# Side-chain requirements of a minibinder for a RelE/ParE family toxin

The target, a type II toxin-antitoxin RelE/ParE family toxin from Flavobacteriales: MEYFIEISEEAKANIEEALNYYSVISTSLKDRFEAELSKSIDLLSKNPLQHQIRYRKIRIAFTSVFPYGIHYIVENEYVYIFNILHTKRFFK

The starting design, a helical minibinder of 91 residues: MDRELGRRAFRLLRNDPELARAGVRALLASGFPEDPSPRLRRKLEELAREGDSASFLRIARLIFLFGSEASRRKLRRAAEAFVEREERRRR

Predicted starting complex, target first:
């Protein structure tokens, strides 16, 4: 059974920001990021409970090729993605 | 897509594979977003050939993640019409 993926407005903005960044470098790199992110989200739709809860209900799934973390919670058959953040750029 | 609208569509589709296939065919017949990359368009076509409820939801997700605002509005209107029709039919 698949879970329904819901994406916050902030997570959508995170994706758009990343896509814009990679598209400036090359169309090929942007396309690879799209494919990797889509694959990671597809995996979450199938097995979102495989990642441990980090704090409060939040789980993080990391993309393998690109340095991004998908921040989400699971409620019943729903996966709600709050943010998609660059792991190295969160030095703050 | 409205969070509640999306959840209503999901519940309908997960229980009715033939309805999901019809939804995929309707999306294809109405035209894919004119601006998706060649890679995104090919992935959408692959999912449409699979034609199950999971494929419909993945197509919607790809349009929502990577589609234009025009394509997202088309998806939203299609989802609204679909949910309203099916909920009325199932009364």
């Amino acid at each position: 059974m698949e879970y329904f993926i819901e994406i916050s407005e902030e997570a959508k903005a995170n994706i758009e920001e990343a896509l814009n960044y990679y598209s400036v470098i090359s169309t090929s790199l942007k396309d690879r990021f799209e494919a990797e992110l889509s694959k990671s989200i597809d995996l979450l739709s199938k097995n979102p409970l495989q990642h441990q809860i980090r704090y409060r209900k939040i789980r993080i799934a990391f993309t393998s090729v690109f340095p991004y973390g998908i921040h989400y919670i699971v409620e019943n058959e729903y996966v709600y993605i709050f943010n998609i953040l660059h792991t190295k750029r969160f030095f703050k | 897509m409205d969070r509640e609208l999306g959840r209503r569509a999901f519940r309908l589709l997960r229980n009715d594979p033939e309805l999901a296939r019809a939804g995929v065919r309707a999306l294809l017949a109405s035209g894919f977003p004119e601006d998706p990359s060649p890679r995104l368009r090919r992935k959408l076509e692959e999912l449409a050939r699979e034609g199950d409820s999971a494929s419909f939801l993945r197509i919607a997700r790809l349009i929502f993640l990577f589609g234009s605002e025009a394509s997202r509005r088309k998806l939203r209107r299609a989802a609204e019409a679909f949910v309203e029709r099916e909920e009325r039919r199932r009364r």

At the outset, binder helix 1 lies against the target's strands around F4, E6 and Y78. Helix 4 reaches from those strands to a helical surface bearing target L19, L37 and I41. All structures and binding outcomes here are computational estimates, and none has been measured. Each round applies its swaps to the running best, and they are carried forward only if the variant surpasses it.

## The binder's helices and the loops beside them

Round 1 makes F10M/R61K. Binder F10 rests on target Y3, F4, E77 and Y78, while R61 touches target I5 and I41 and forms a salt bridge with D42. Introducing these swaps is predicted to lower binding. No reliable pose emerges. Methionine lacks a flat ring, and lysine keeps the charge but not arginine's broad hydrogen-bonding head, so either could be responsible.

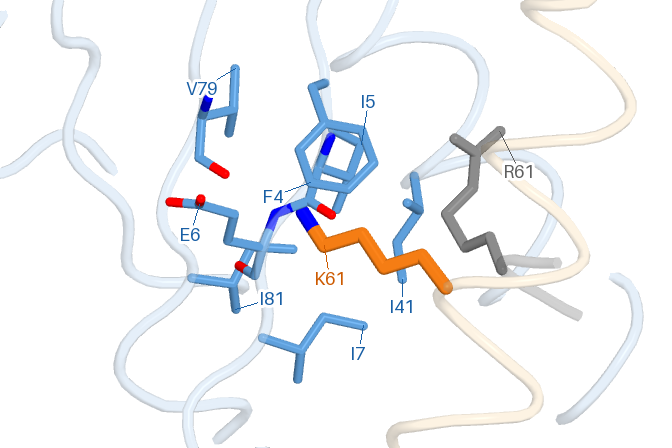
R61K overlaid on the earlier pose near target I5, I7 and I41, with the old side chain gray, the new one orange and target residues blue. These views use one predicted model apiece and draw its polar contacts as dashes; some don't hold up in repeat predictions, and the text doesn't count them.

Round 2 makes M1S/R3A/F64M. Binder M1 has no stable partner, R3 pairs with target E6 and touches Y80, and F64 lies against target K12. With these in place, predicted binding falls. The complex is too uncertain to show which swap matters.

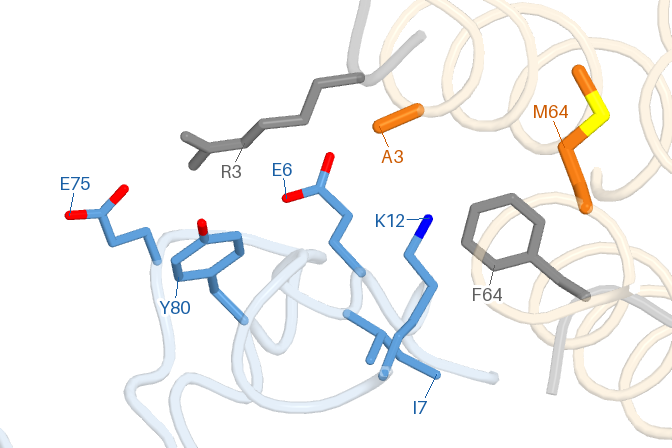
R3A and F64M overlaid on the earlier pose near target E6, K12 and Y80.

Round 3, R7L/R72A, replaces binder arginines paired with target E6 and E16, respectively; R7 also touches target Y78. The predicted affinity is compromised. No dependable pose remains, perhaps because positive charge is withdrawn from acidic partners.

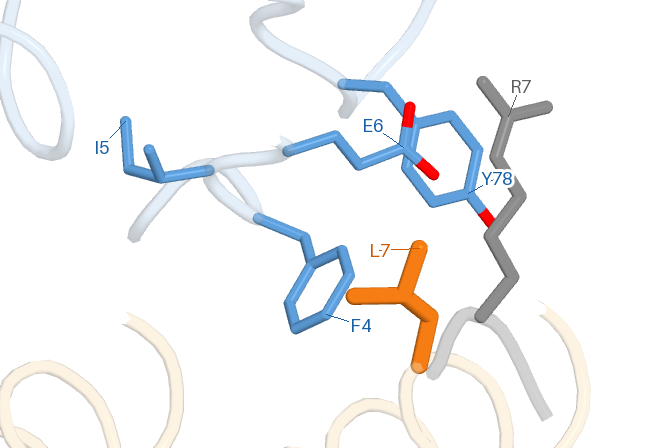
R7L overlaid on the earlier pose near target F4, E6 and Y78.

Consider N15D/A20R, round 4, at binder positions with no lasting target contact. Relative to the running best, modelled affinity is lowered. The pose becomes uncertain, a result the contacts do not explain.

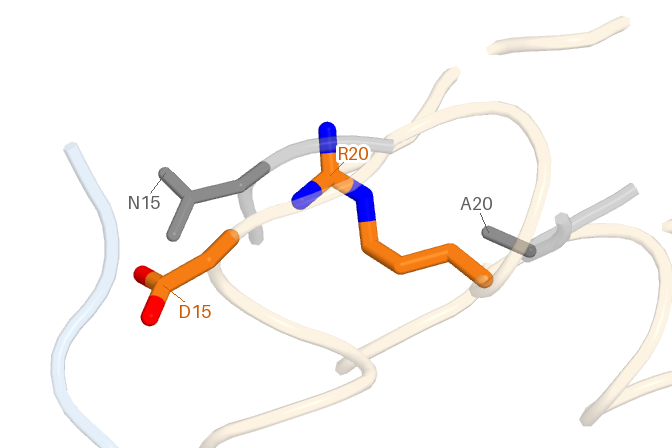
N15D and A20R overlaid on the earlier pose, with no target residue near enough to draw.

## Helix 4 and its surroundings

Round 5 makes A60H/F64M in helix 4, where A60 has no steady partner and F64 meets target K12. The computation predicts stronger binding, and this becomes the running best. H60 packs against target F4, M64 only grazes K12, and binder R61 gains a salt bridge with target E2, while R3 leaves E6. Since F64M also featured in round 2, its value may depend on the accompanying swaps.

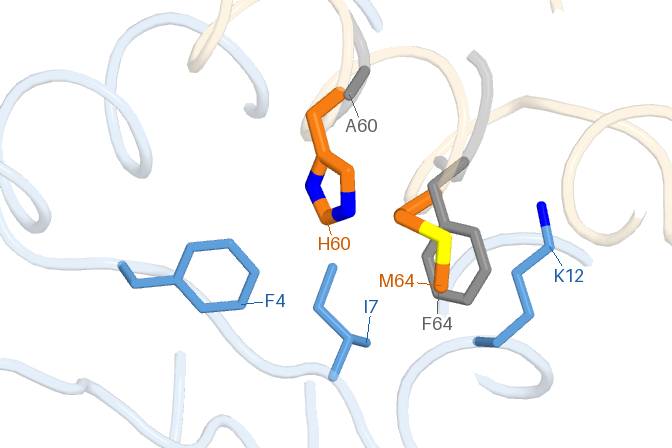
F64M and A60H with target F4, I7 and K12.

Round 6 makes R7H/R14I/R61K. Binder R7 lies on target Y78, R14 brushes target M1 and E77, and R61 bridges target E2 and D42. Introducing the set is expected to lower binding sharply. No credible pose is found. Lysine may span those acids less well than arginine, although the other swaps cloud that inference.

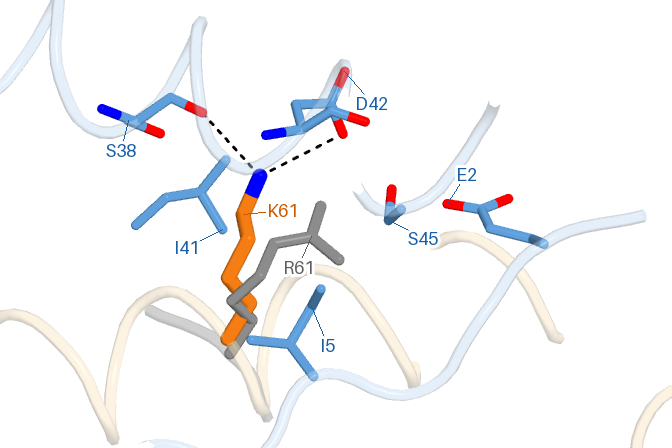
R61K with target E2, I5, I41 and D42.

Round 7 makes L57M/L65Y. Binder L57 touches target F4, and L65 sits against target I7 and I41, with a backbone hydrogen bond to K12. With these swaps, computed binding falls. M57 retains F4, but Y65 contacts I7 and K12 without I41, and the binder shifts. Tyrosine is plausibly too bulky or polar for this aliphatic patch.

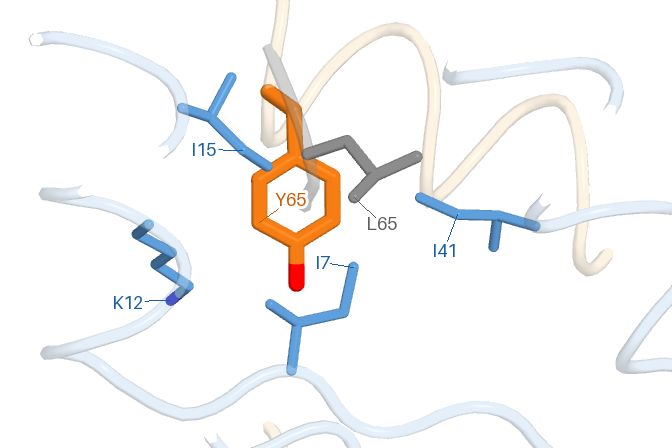
L65Y with target I7, K12, I15 and I41.

Round 8 makes R7K/L57N/F66L. Binder R7 and L57 rest on target Y78 and F4, respectively, and F66 on target I15, E34 and L37. The predicted affinity is severely compromised. No pose can be trusted; leucine may underfill the ring's site, but neither of the other swaps is excluded as the cause.

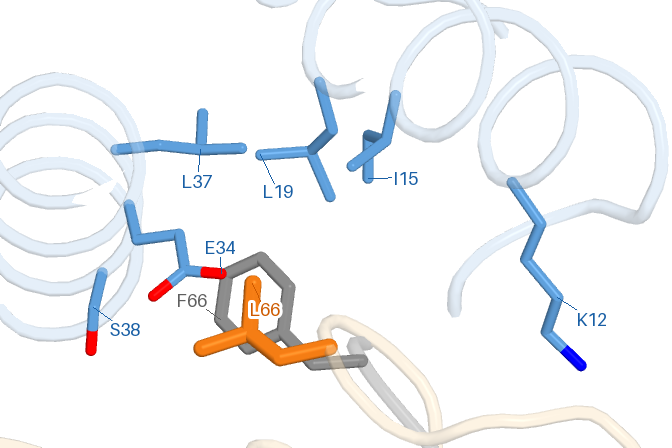
F66L with target I15, L19, E34 and L37.

Consider R39E/R61E, round 9. Binder R39, in helix 3, touches target D31 and A35 and hydrogen-bonds to the D31 backbone, while R61 pairs with target E2 and D42. Modelled affinity is greatly lowered. The binder finds no settled placement, probably because both new carboxylates face acidic residues.

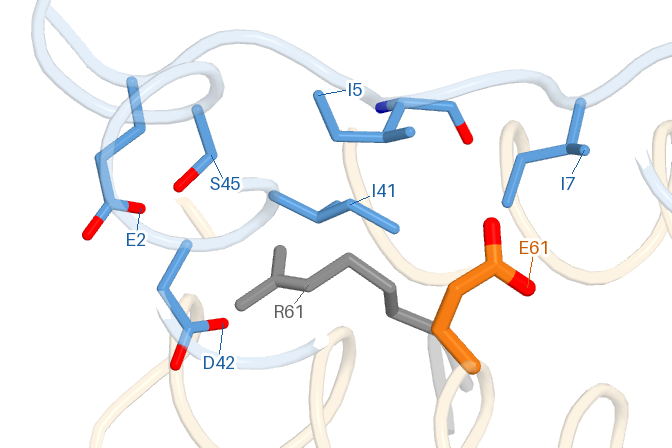
R61E with target E2, I41 and D42.

## The N-terminal region and the target's strands

Round 10 makes R3A/L57Q. Binder R3 now has no consistent contact, and L57 lies on target F4. The calculation predicts much stronger binding, and both swaps are kept. In a shifted pose, A3 packs against target E6, and Q57 keeps F4 while hydrogen-bonding to target E2, as do binder S53 and the A54 backbone. H60 leaves F4. A small residue at position 3 may let helix 1 approach the strand, though neither swap is isolated.

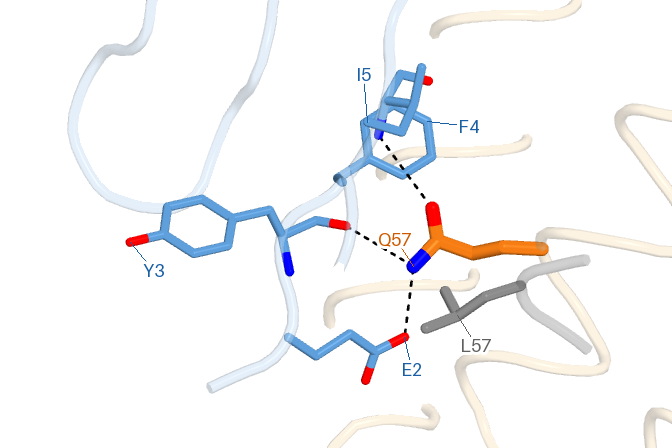
L57Q with target E2, Y3 and F4.

Round 11 makes A3L/G6A/R58N. Binder A3 touches target E6, G6 skims target F4, and R58 pairs with target D42 while lying near K46. Introducing these is predicted to lower binding markedly. No convincing pose results. Crowding at position 3 and loss of the salt bridge are both plausible causes.

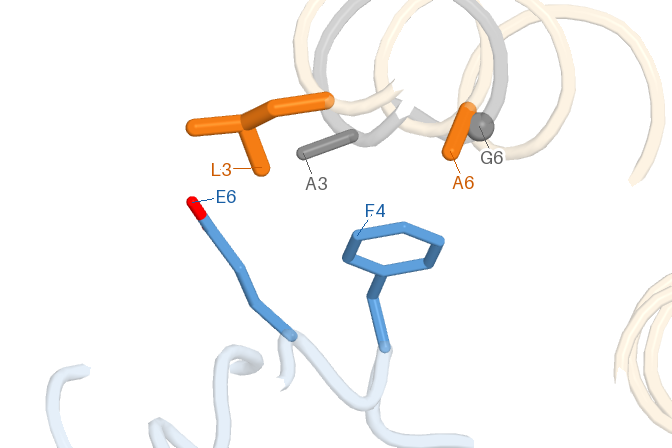
A3L and G6A overlaid on the earlier pose near target F4 and E6.

Round 12 makes F10H/R61Q/A70R. Binder F10 covers target E2, Y3, F4, E77 and Y78; R61 lies along target I5, I7 and I41 and pairs with D42; A70 has no regular partner. With these in place, predicted binding falls steeply. The pose is unresolved, possibly because histidine is a poorer hydrophobic cover and glutamine cannot form the salt bridge.

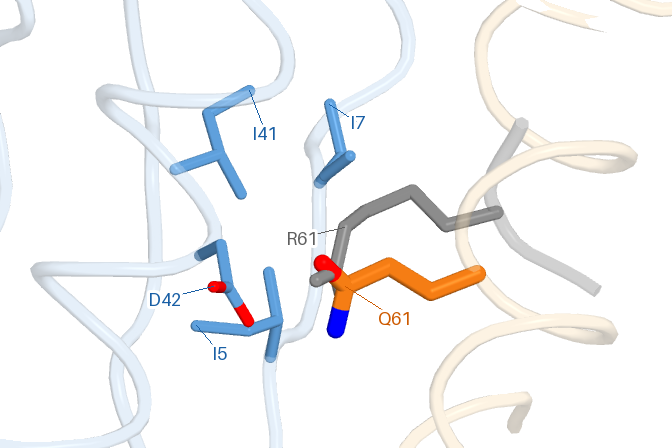
R61Q with target I5, I7, I41 and D42.

Round 13 makes M1S/G6Q, where binder M1 has no stable contact and G6 only skims target F4. The predicted affinity is improved, giving a new running best. As the pose shifts, S1 just reaches target E6, and Q6 packs on F4 and hydrogen-bonds to the target I5 backbone. The binder's D2 backbone also bonds to E6. Closer engagement of the strand apparently outweighs the loss of binder R7's salt bridge with E6.

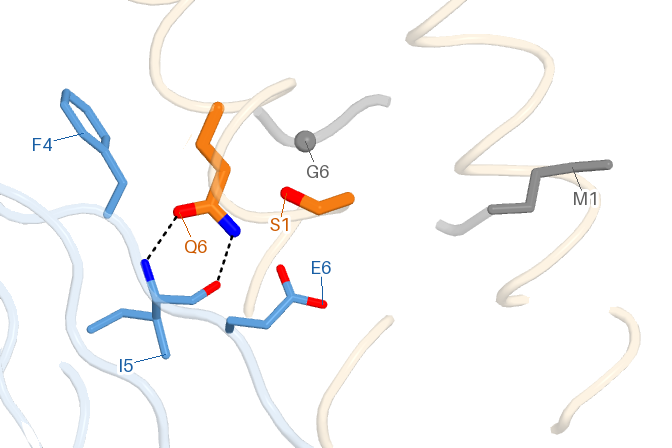
G6Q and M1S with target F4, I5 and E6.

Consider A3N/R76Y, round 14. Binder A3 nestles among target F4, I5, E6 and Y78, with a backbone hydrogen bond to E6, while R76 lies near the like-charged target K12. Computed affinity is greatly lowered. N3 retains only E6 and Y76 finds no partner. The binder moves, losing the D2 and Q6 hydrogen bonds to the strand, which suggests that asparagine does not fit alanine's niche.

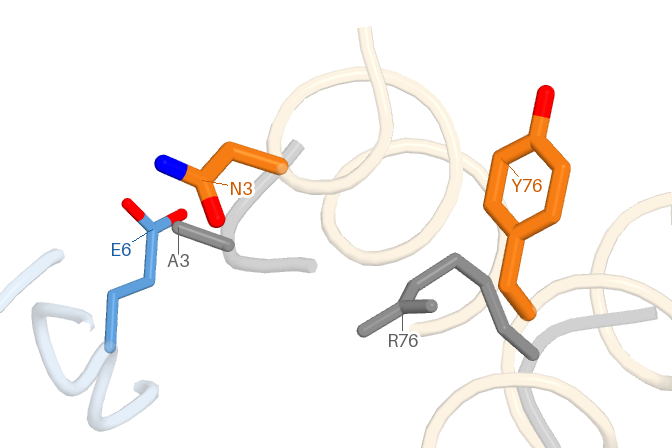
A3N and R76Y, with the old binder overlaid on the new pose beside target E6.

## Contacts across the helical and strand surfaces

Round 15 makes L44A/Q57L. Binder L44 has no steady target contact, and Q57 by now only brushes target F4. The model predicts stronger binding, and both swaps are retained. The restored L57 packs on target E2 and F4, A44 remains out of contact, and binder R39 gains a salt bridge with target D31. Leucine may suit the present pose better, and its return hints that round 10 owed more to R3A.

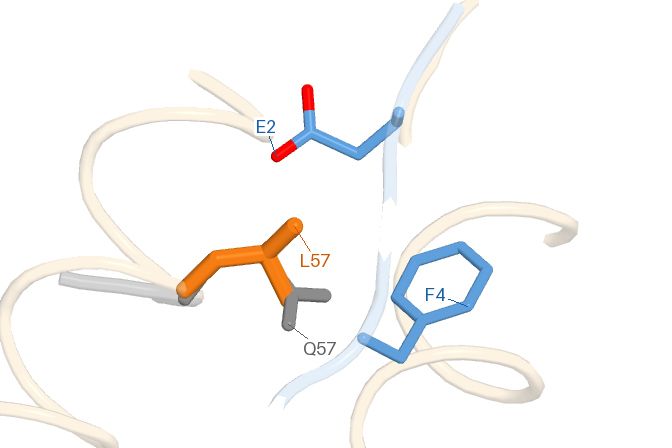
Q57L with target E2 and F4.

Round 16 makes S37D/F56Y/A70E at binder positions lacking persistent target contacts. Introducing them is predicted to raise binding, so they join the running best. Loop residue D37 forms a salt bridge with target K30, despite the nearby E34, and binder F66 gains target L19. Y56 and E70 remain without partners. The new charge pair is a likely, though unisolated, contributor.

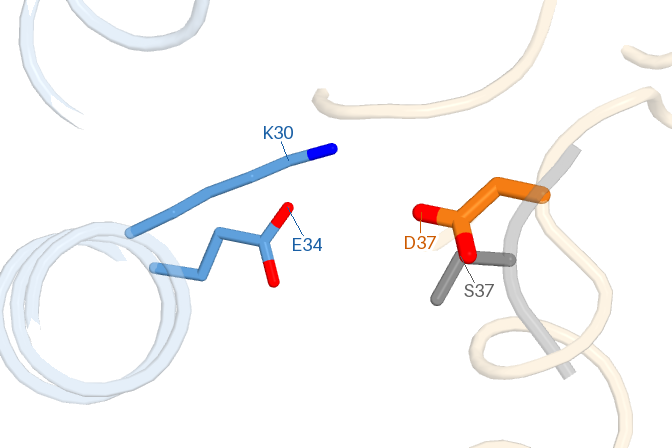
S37D with target K30 and E34.

Round 17 makes A3L/R39A/F66S. Binder A3 occupies its niche on the strands, R39 pairs with target D31 and E34, and F66 lies on target I15, L19, E34 and L37. With these swaps, expected binding falls sharply. No reliable pose survives. Crowding, lost salt bridges and an emptied hydrophobic site could each contribute.

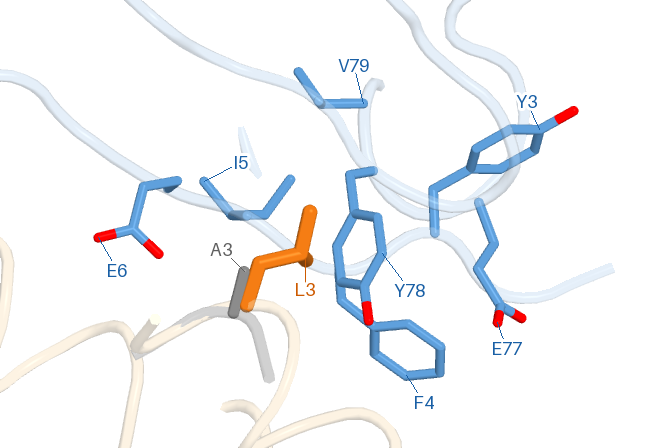
A3L overlaid on the earlier pose near target F4, I5, E6 and Y78.

Round 18 makes S1M/A3R. Binder S1 hydrogen-bonds to target E6, and A3 contacts target F4, I5, E6 and Y78. The predicted affinity is compromised. M1 bonds to E6 through the backbone, while R3 adds a salt bridge with E6 but gives up I5. Close fit seems to matter more here than an added charge pair.

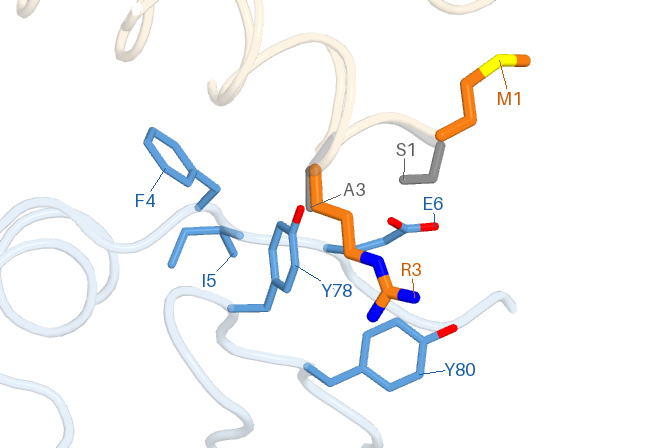
A3R and S1M with target F4, I5, E6 and Y78.

## The assembled interface

The best design overall comes from round 16. It carries M1S/R3A/G6Q/S37D/L44A/F56Y/A60H/F64M/A70E, has a confidently modelled interface, and is predicted to bind far better than the start.

Its sequence: SDAELQRRAFRLLRNDPELARAGVRALLASGFPEDPDPRLRRKAEELAREGDSASYLRIHRLIMLFGSEESRRKLRRAAEAFVEREERRRR

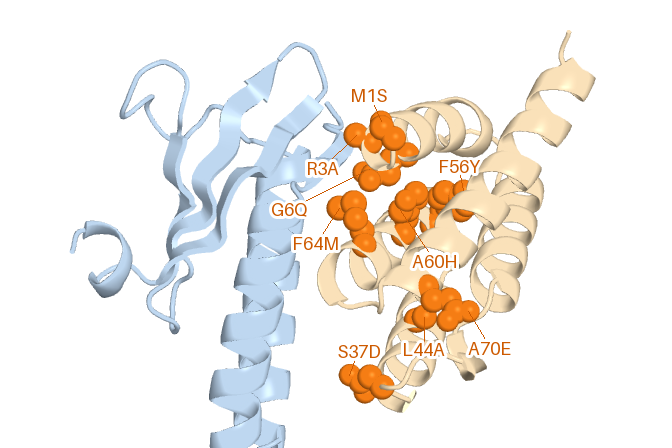
The final complex, with the target pale blue, the binder pale orange and side chains that differ from the start as orange spheres.

Because swaps came in groups, individual preferences remain inferences. Along target F4, I5 and E6, the predictions favor a closely seated helix 1, with alanine at binder position 3, glutamine at 6 to reach the strand backbone, serine at 1 and phenylalanine at 10. Helix 4 supplies hydrophobic packing: L57 beside target E2, M64 on I5 and I7, L65 on I15 and I41, and F66 on I15, L19 and L37.

Around this core, the predictions favor arginines facing the target's acids: binder R7 at E77, R39 at D31 and E34, R58 at D42, and R61 between E2 and D42. An aspartate at binder position 37 complements target K30. They disfavor enlarging position 3, placing tyrosine at 65, removing the phenylalanines at 10 and 66, and replacing these arginines, even with lysine at 7 or 61.